Engineer: The target is the bacterial ribonuclease P protein component.

Target sequence: MPGVERLKRRGEFLEVAGQGRKWAMPGLVLQALHRPDDGRAPRYGLTASRKVGGAVARNRARRRLRALAERWLPEAGQSGTDYVLIARAGTVTRPFDALEQDLRTALERVVAGRPARPSADRPRGGRREARS

Starting minibinder: QPPLISEELFEELLNIARIMIAQSPEGVREFRAFLRVFLGKMGKTPDEIDDVALDVYTEVIEEEANQ

The two are predicted to dock like this:
Amino acid sequence: MPGVERLKRRGEFLEVAGQGRKWAMPGLVLQALHRPDDGRAPRYGLTASRKVGGAVARNRARRRLRALAERWLPEAGQSGTDYVLIARAGTVTRPFDALEQDLRTALERVVAGRPARPSADRPRGGRREARS
Amino acid sequence: QPPLISEELFEELLNIARIMIAQSPEGVREFRAFLRVFLGKMGKTPDEIDDVALDVYTEVIEEEANQ
Repeated sequence: MPGVERLKRRGEFLEVAGQGRKWAMPGLVLQALHRPDDGRAPRYGLTASRKVGGAVARNRARRRLRALAERWLPEAGQSGTDYVLIARAGTVTRPFDALEQDLRTALERVVAGRPARPSADRPRGGRREARS
Repeated sequence: QPPLISEELFEELLNIARIMIAQSPEGVREFRAFLRVFLGKMGKTPDEIDDVALDVYTEVIEEEANQ
């Protein structure tokens, strides 16, 4: 079957960057933005720093991260959440098992810090108030 | 196609983005808004502006993770 849905436009990457949270792991940076009231399957995008190298190196880094995203987001990704995986300088050379553990750890941290805000958000952001 | 902006301008924007992102939780949104004004006056389209913003932002994040 086709894999996990991809982010389609650069603006979607930037919404995740500006409104989401990020977790830096040795082999990648994971960003996540929860889409309110959206129960759809997770989506993801891939981007790579110039520090990864030239086009061949960046494509290789993206391919490694894509394989992991396709494997793990269906099971460990949160519904209604957009993810961005950022390749780092070391993404190409890091052993694949270590890269896999990086993603799994980062995804666990996303769950623990759910995007509705850290614990301080409840008094400010989501309660009852008169939105009208 | 040629790059949307020069390497020199890219480096200048990277310096600005580093400062904006380090100073505020809203720095990414502020940087994107800055680019919309600045690059918009240079005739860049919204899509071109977002390409530049993402490229610059990606470098800032990688640099932060390297520390």

All structures and binding outcomes here are computed predictions, not measurements.

The first variant combines F10Q in helix 1 with L54Y in helix 3. Binder Phe10 rests against target Arg50, and Leu54 against target Arg10, Phe13 and Leu14. Is predicted binding better, worse or the same?

Analyst: Worse, so the starting design remains the baseline. Tyr54 keeps those neighbours and adds a hydrogen bond to target Thr47, but Gln10 hardly reaches Arg50, which also loses its salt bridge to binder Glu7. Looser packing around Arg50 may be the cost, though either mutation could be responsible.

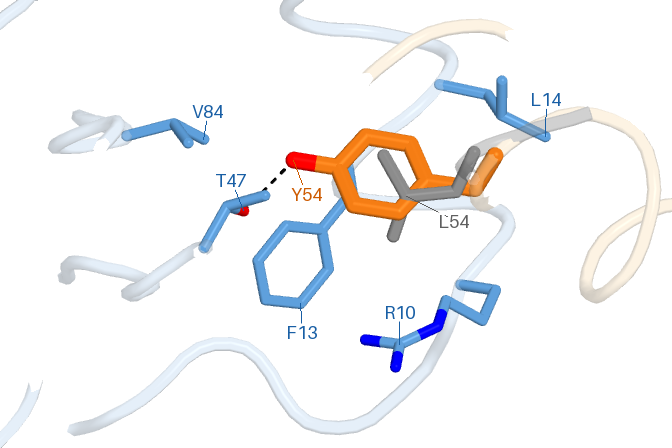
L54Y with target Arg10, Phe13, Leu14 and Thr47, showing the old side chain in gray, the new in orange and target residues in blue. Only one of the repeated predictions is pictured each time, with dashes for its possible hydrogen bonds; the text counts only contacts that most of the models share.

Engineer: In helix 3, binder Tyr57 touches target Ala17, and Asn66 hydrogen-bonds to target Arg88. Would Y57M with N66L be expected to bind less well than the baseline?

Analyst: Yes, much weaker binding is predicted. No reliable pose emerges, so the new contacts are unknown. Leucine's side chain cannot make asparagine's hydrogen bond, and methionine lacks tyrosine's ring, so both could contribute.

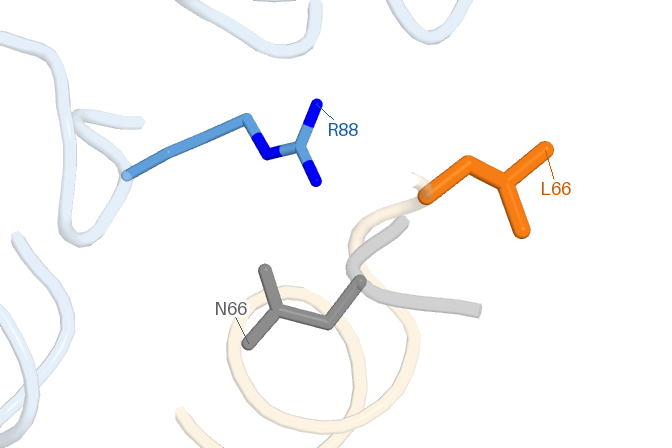
N66L near target Arg88, with the variant overlaid on the baseline pose.

Engineer: Should I expect a boost from F10Q with N66W, changing the binder residues that meet target Arg50 and Arg88?

Analyst: No, expect a large decline. Trp66 lies against target Ala24 and Arg88 without the hydrogen bond, and Gln10 only grazes Arg50. Salt bridges to Arg50 rearrange, while binder Leu54 and Tyr57 lose contact with target Leu14 and Ala17, respectively. The added bulk apparently fails to offset these losses, but neither mutation is isolated.

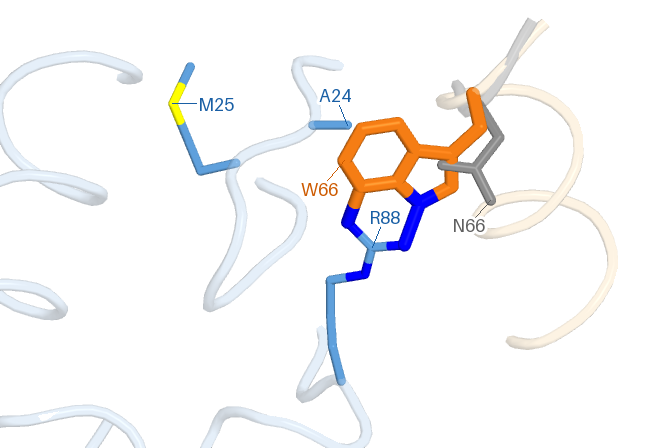
N66W with target Ala24, Met25 and Arg88, the old binder overlaid on the new pose.

Engineer: Binder Leu13, in helix 1, has no consistent target contact. How does L13F compare with the baseline?

Analyst: It is predicted to bind better and becomes the baseline. Phe13 makes no consistent contact either, although binder Tyr57 now packs against target Gln31. The larger ring may adjust how the binder's helices sit together, but direct contacts don't explain the gain.

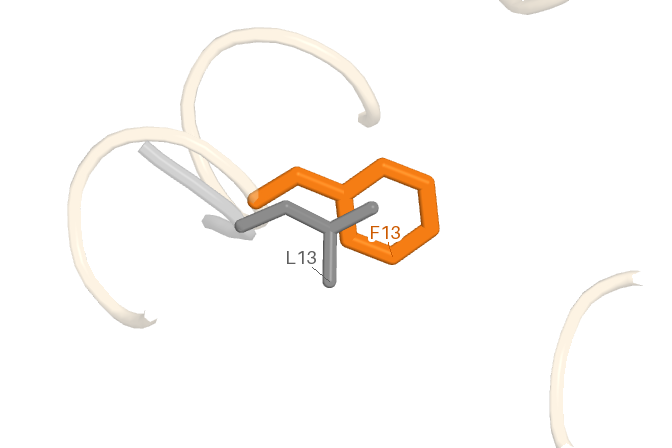
L13F, with no target residue near enough to be drawn.

Engineer: Binder Glu62, in helix 3, touches target Ser49 and forms salt bridges with target Lys51 and Arg88. Binder Asn66 also bonds to Arg88. Would E62K with N66H be expected to weaken binding?

Analyst: Yes, a steep drop is predicted, with no dependable pose. Lysine puts a positive charge where an acid pairs with positive target side chains. Repulsion is plausible, although His66 may share the blame.

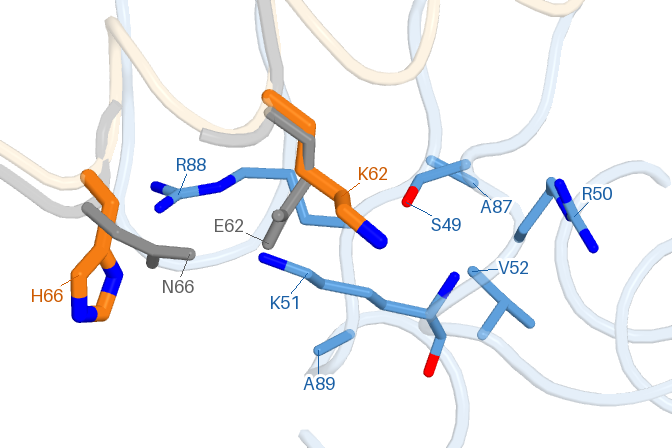
E62K and N66H overlaid on the baseline pose, near target Ser49, Lys51 and Arg88.

Engineer: Binder Asp50, in helix 3, leans on target Leu14. Should I expect D50G to boost binding?

Analyst: No, expect a sharp decline. Gly50 just brushes target Arg10. Binder Leu54 loses target Leu14, and binder Tyr57 trades target Gln31 for Leu14. Glycine removes the side chain and tends to destabilize helices, which may unsettle this stretch of the interface.

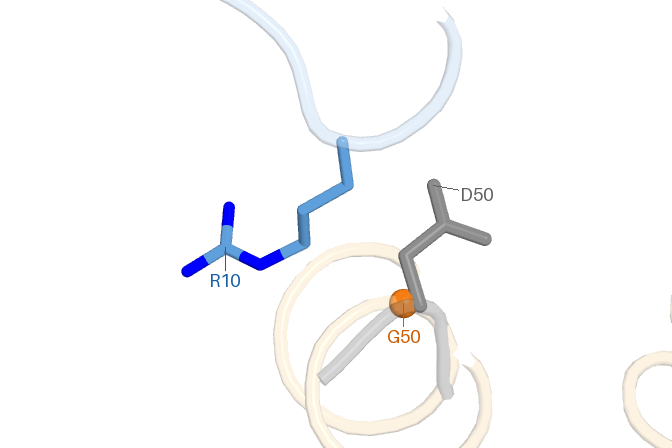
D50G near target Arg10, the old binder overlaid on the new pose.

Engineer: In helix 3, binder Glu59 hydrogen-bonds to target Ser49 and the Arg50 backbone, and pairs with target Lys51. Binder Ile61 sits against target Lys22, Val29 and Ile86. Is E59N with I61W better, worse or the same?

Analyst: Worse, by prediction. Asn59 keeps the hydrogen bonds but loses the salt bridge. Trp61 retains Lys22 and bonds to the backbone of target Ala17, but leaves Val29 and Ile86. Tryptophan may fit that nonpolar strand surface poorly, though its effect can't be separated from Asn59's.

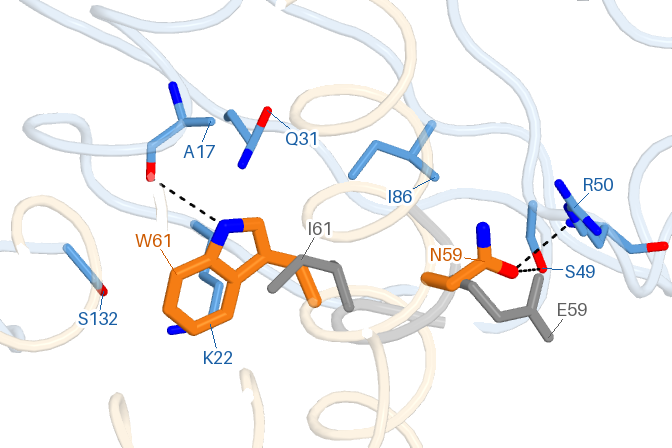
I61W and E59N with target Ala17, Lys22, Ser49, Arg50 and Ile86.

Engineer: Binder Thr58, midway along helix 3, hydrogen-bonds to target Thr47 and touches Ala48 and Ser49 beside it. Would T58D be expected to bind less well than the baseline?

Analyst: Yes, weaker binding is predicted. Asp58 keeps the same contacts, so they don't explain it. Partly burying a charge could be costly, as could losing threonine's methyl group.

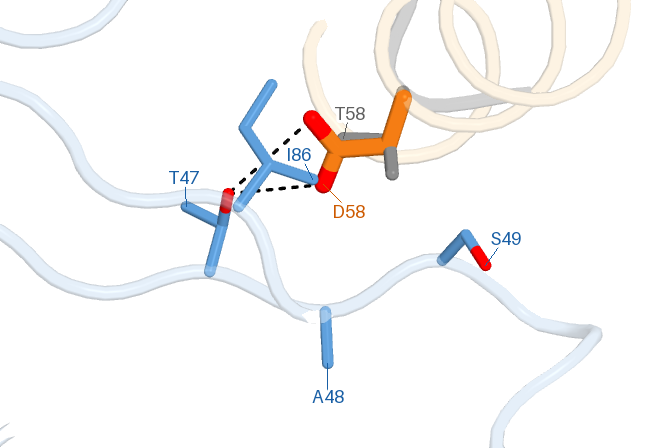
T58D with target Thr47, Ala48, Ser49 and Ile86, the old binder overlaid on the new pose.

Engineer: Binder Tyr57 lies against target Ala17 and Gln31, hydrogen-bonding to the latter. Should I expect Y57T to help?

Analyst: No, expect a large decline in predicted binding, and the binder can't be placed with confidence. Threonine is probably too short to reproduce tyrosine's contacts, with nothing in this baseline to compensate.

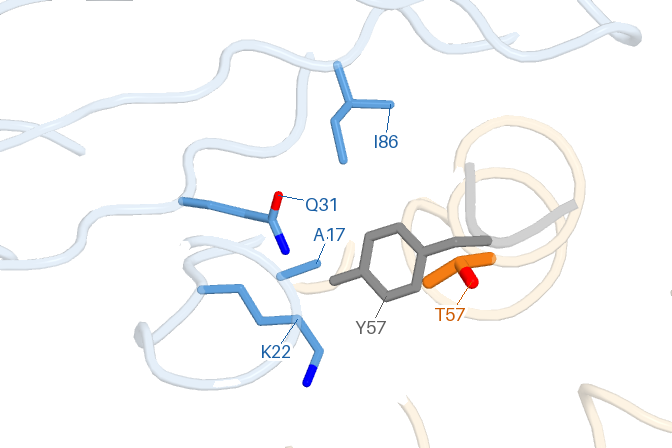
Y57T overlaid on the baseline pose, near target Ala17, Lys22, Gln31 and Ile86.

Engineer: Y57W with E62Y replaces that same tyrosine, plus the acid paired with target Lys51 and Arg88. Where does this variant stand against the baseline?

Analyst: It is predicted to be far worse, again without a trustworthy pose. Tyr62 cannot form salt bridges, and tryptophan differs from tyrosine in shape and hydrogen-bonding geometry. Either could spoil the fit.

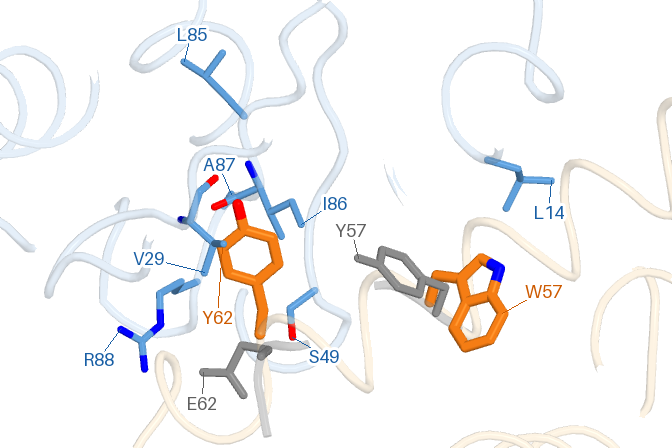
E62Y and Y57W overlaid on the baseline pose, near target Leu14, Val29, Ser49, Ile86 and Arg88.

Engineer: Binder Asp51, in helix 3, forms a salt bridge with target Arg10. Would one expect D51E to bind less well?

Analyst: No, one would expect better binding, and D51E joins L13F in the baseline. Glu51 keeps the salt bridge and also packs against Arg10. Its extra methylene probably lets the same charge lie more comfortably alongside the arginine.

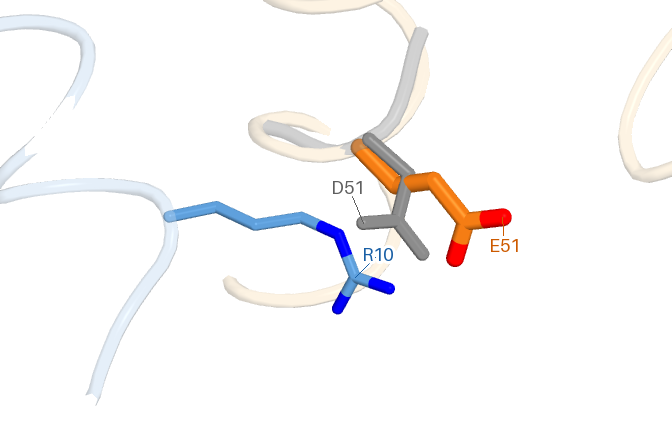
D51E beside target Arg10.

Engineer: Binder Glu59 still engages target Ser49, Arg50 and Lys51. Should I expect a boost from E59A?

Analyst: No, expect about the same binding, so the baseline stays. Ala59 only touches Lys51, and salt bridges from binder Glu62 to target Arg88 and binder Glu64 to target Lys22 disappear. Perhaps alanine's preference for helices, and having less charge to pull out of water, offset those losses.

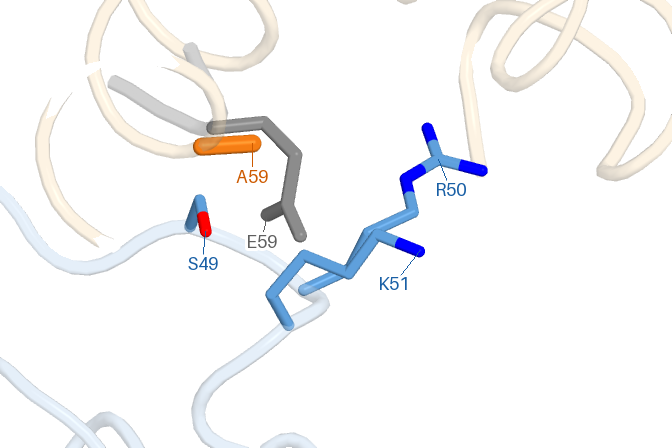
E59A with target Ser49, Arg50 and Lys51.

Engineer: S24A changes a binder loop residue with no lasting target contact, and Y57E replaces the ring against target Ala17 and Gln31. Together, are they better, worse or the same?

Analyst: Far worse in the prediction, with no pose reliable enough to give contacts. A charge beside nonpolar Ala17 seems the likelier problem, but S24A can't be ruled out.

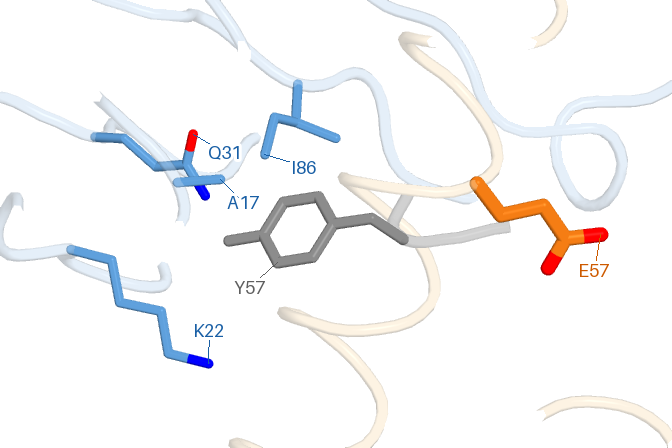
Y57E with target Ala17, Lys22, Gln31 and Ile86.

Engineer: Binder Glu62 now pairs with target Arg88, touches target Ser49 and Lys51, and bonds to the backbone of target Ala89. Binder Ala65, late in helix 3, touches Arg88 and bonds to it through its own backbone. Would E62N with A65W be expected to bind less well?

Analyst: Yes, far weaker binding is predicted, and the placement is uncertain. Asparagine removes the charge facing Arg88, while tryptophan may crowd the same spot. Their shares are unknown.

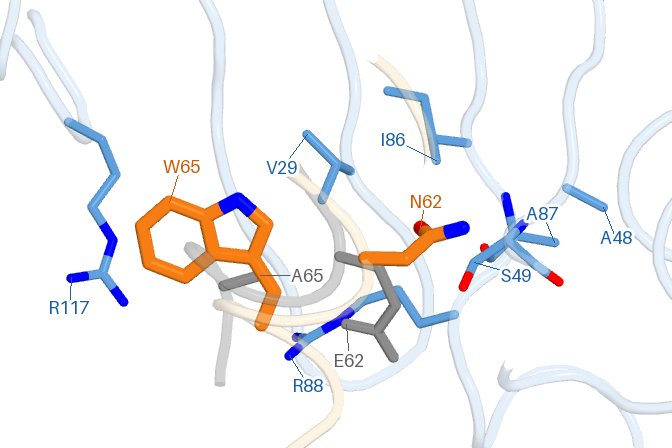
E62N and A65W overlaid on the baseline pose, near target Val29, Ser49, Ile86 and Arg88.

Engineer: Is a boost likely from Y57V, putting valine where binder Tyr57 meets target Ala17 and Gln31?

Analyst: No, a large decline is predicted, with no convincing pose. Like threonine, valine is short and branched, and on its own it probably leaves tyrosine's space unfilled.

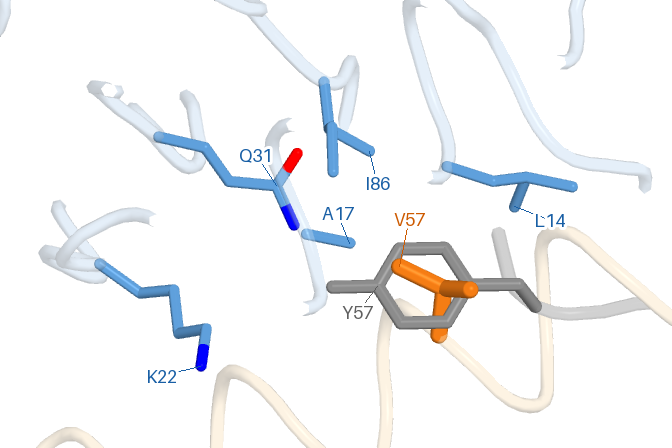
Y57V with target Leu14, Ala17, Lys22, Gln31 and Ile86.

Engineer: Y57V with E59A replaces both that tyrosine and the glutamate contacting target Ser49, Arg50 and Lys51. How does the pair compare with the baseline?

Analyst: Predicted binding is better, and both mutations are carried forward. The pose shifts: Val57 rests on target Leu14, while Ala59 only skims Ser49 and Lys51. Binder Glu11 gains a salt bridge to Lys51, the backbone of binder Pro25 bonds to target Gln19, and binder Val28 swaps target Ala17 for Leu14. Binder Asp50 loses Leu14, and binder Ile61 loses target Val29.

Alone, Y57V is far worse and E59A is neutral, so the gain belongs to the combination. Removing Glu59's polar bonds may free the binder to settle where the shorter valine fits.

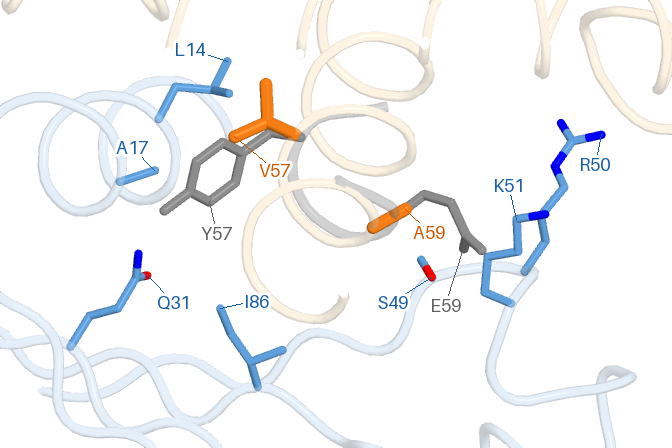
E59A and Y57V with target Leu14, Ala17, Gln31, Ser49, Arg50 and Lys51.

Engineer: In this baseline, binder Ala65 makes only glancing contact with target Ala24, Val29 and Arg88. Would A65V be expected to bind less well?

Analyst: Yes, much weaker binding is predicted. The binder takes a different pose, with Val65 against target Arg10 and Phe13, across the site. Branched valine may crowd the original position or destabilize the helix end.

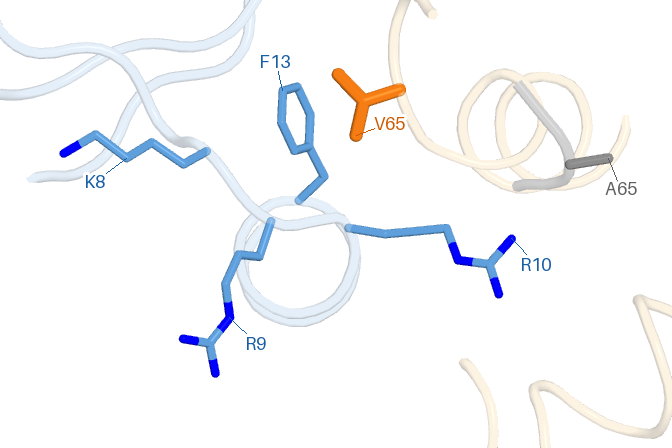
A65V with target Lys8, Arg9, Arg10 and Phe13, the old binder overlaid on the new pose.

Engineer: Which design ranks best overall?

Analyst: The one carrying L13F, D51E, Y57V and E59A. It is predicted to bind far better than the start, with a confidently modelled interface.

Its sequence: QPPLISEELFEEFLNIARIMIAQSPEGVREFRAFLRVFLGKMGKTPDEIDEVALDVVTAVIEEEANQ

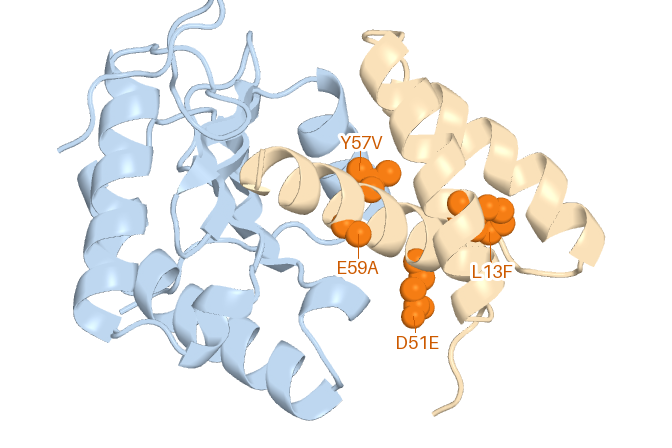
The final complex, with the target pale blue, the binder pale orange and side chains that differ from the start as orange spheres.

Engineer: What does this target want from a binder?

Analyst: The predictions favor a nonpolar centre ringed by acids, carried mostly by helix 3. Binder Val28, Ala53, Leu54 and Val57 gather on target Leu14, with Leu54 also reaching target Phe13. Binder Ile61 covers target Ala17, Lys22 and Ile86, and uncharged Thr58 bonds to target Thr47.

Around them, binder Glu51 pairs with target Arg10, Glu7 and Asp55 with target Arg50, Glu11 with target Lys51, Glu64 with target Lys22, and Glu62 with target Arg88, supported by a hydrogen bond from binder Asn66. The best design also has phenylalanine at binder position 10, against target Arg50 and Lys51, and at position 13, outside the contacts.

Binder positions 57 and 59 are best chosen together: with Glu59, tyrosine leads everything tried at 57, while valine is favored only alongside Ala59. The predictions argue against glycine at 50, aspartate at 58 and, in the final pose, valine at 65. Replacing binder Phe10, Leu54, Ile61, Glu62 or Asn66 also looks risky, although that evidence comes only from paired mutations.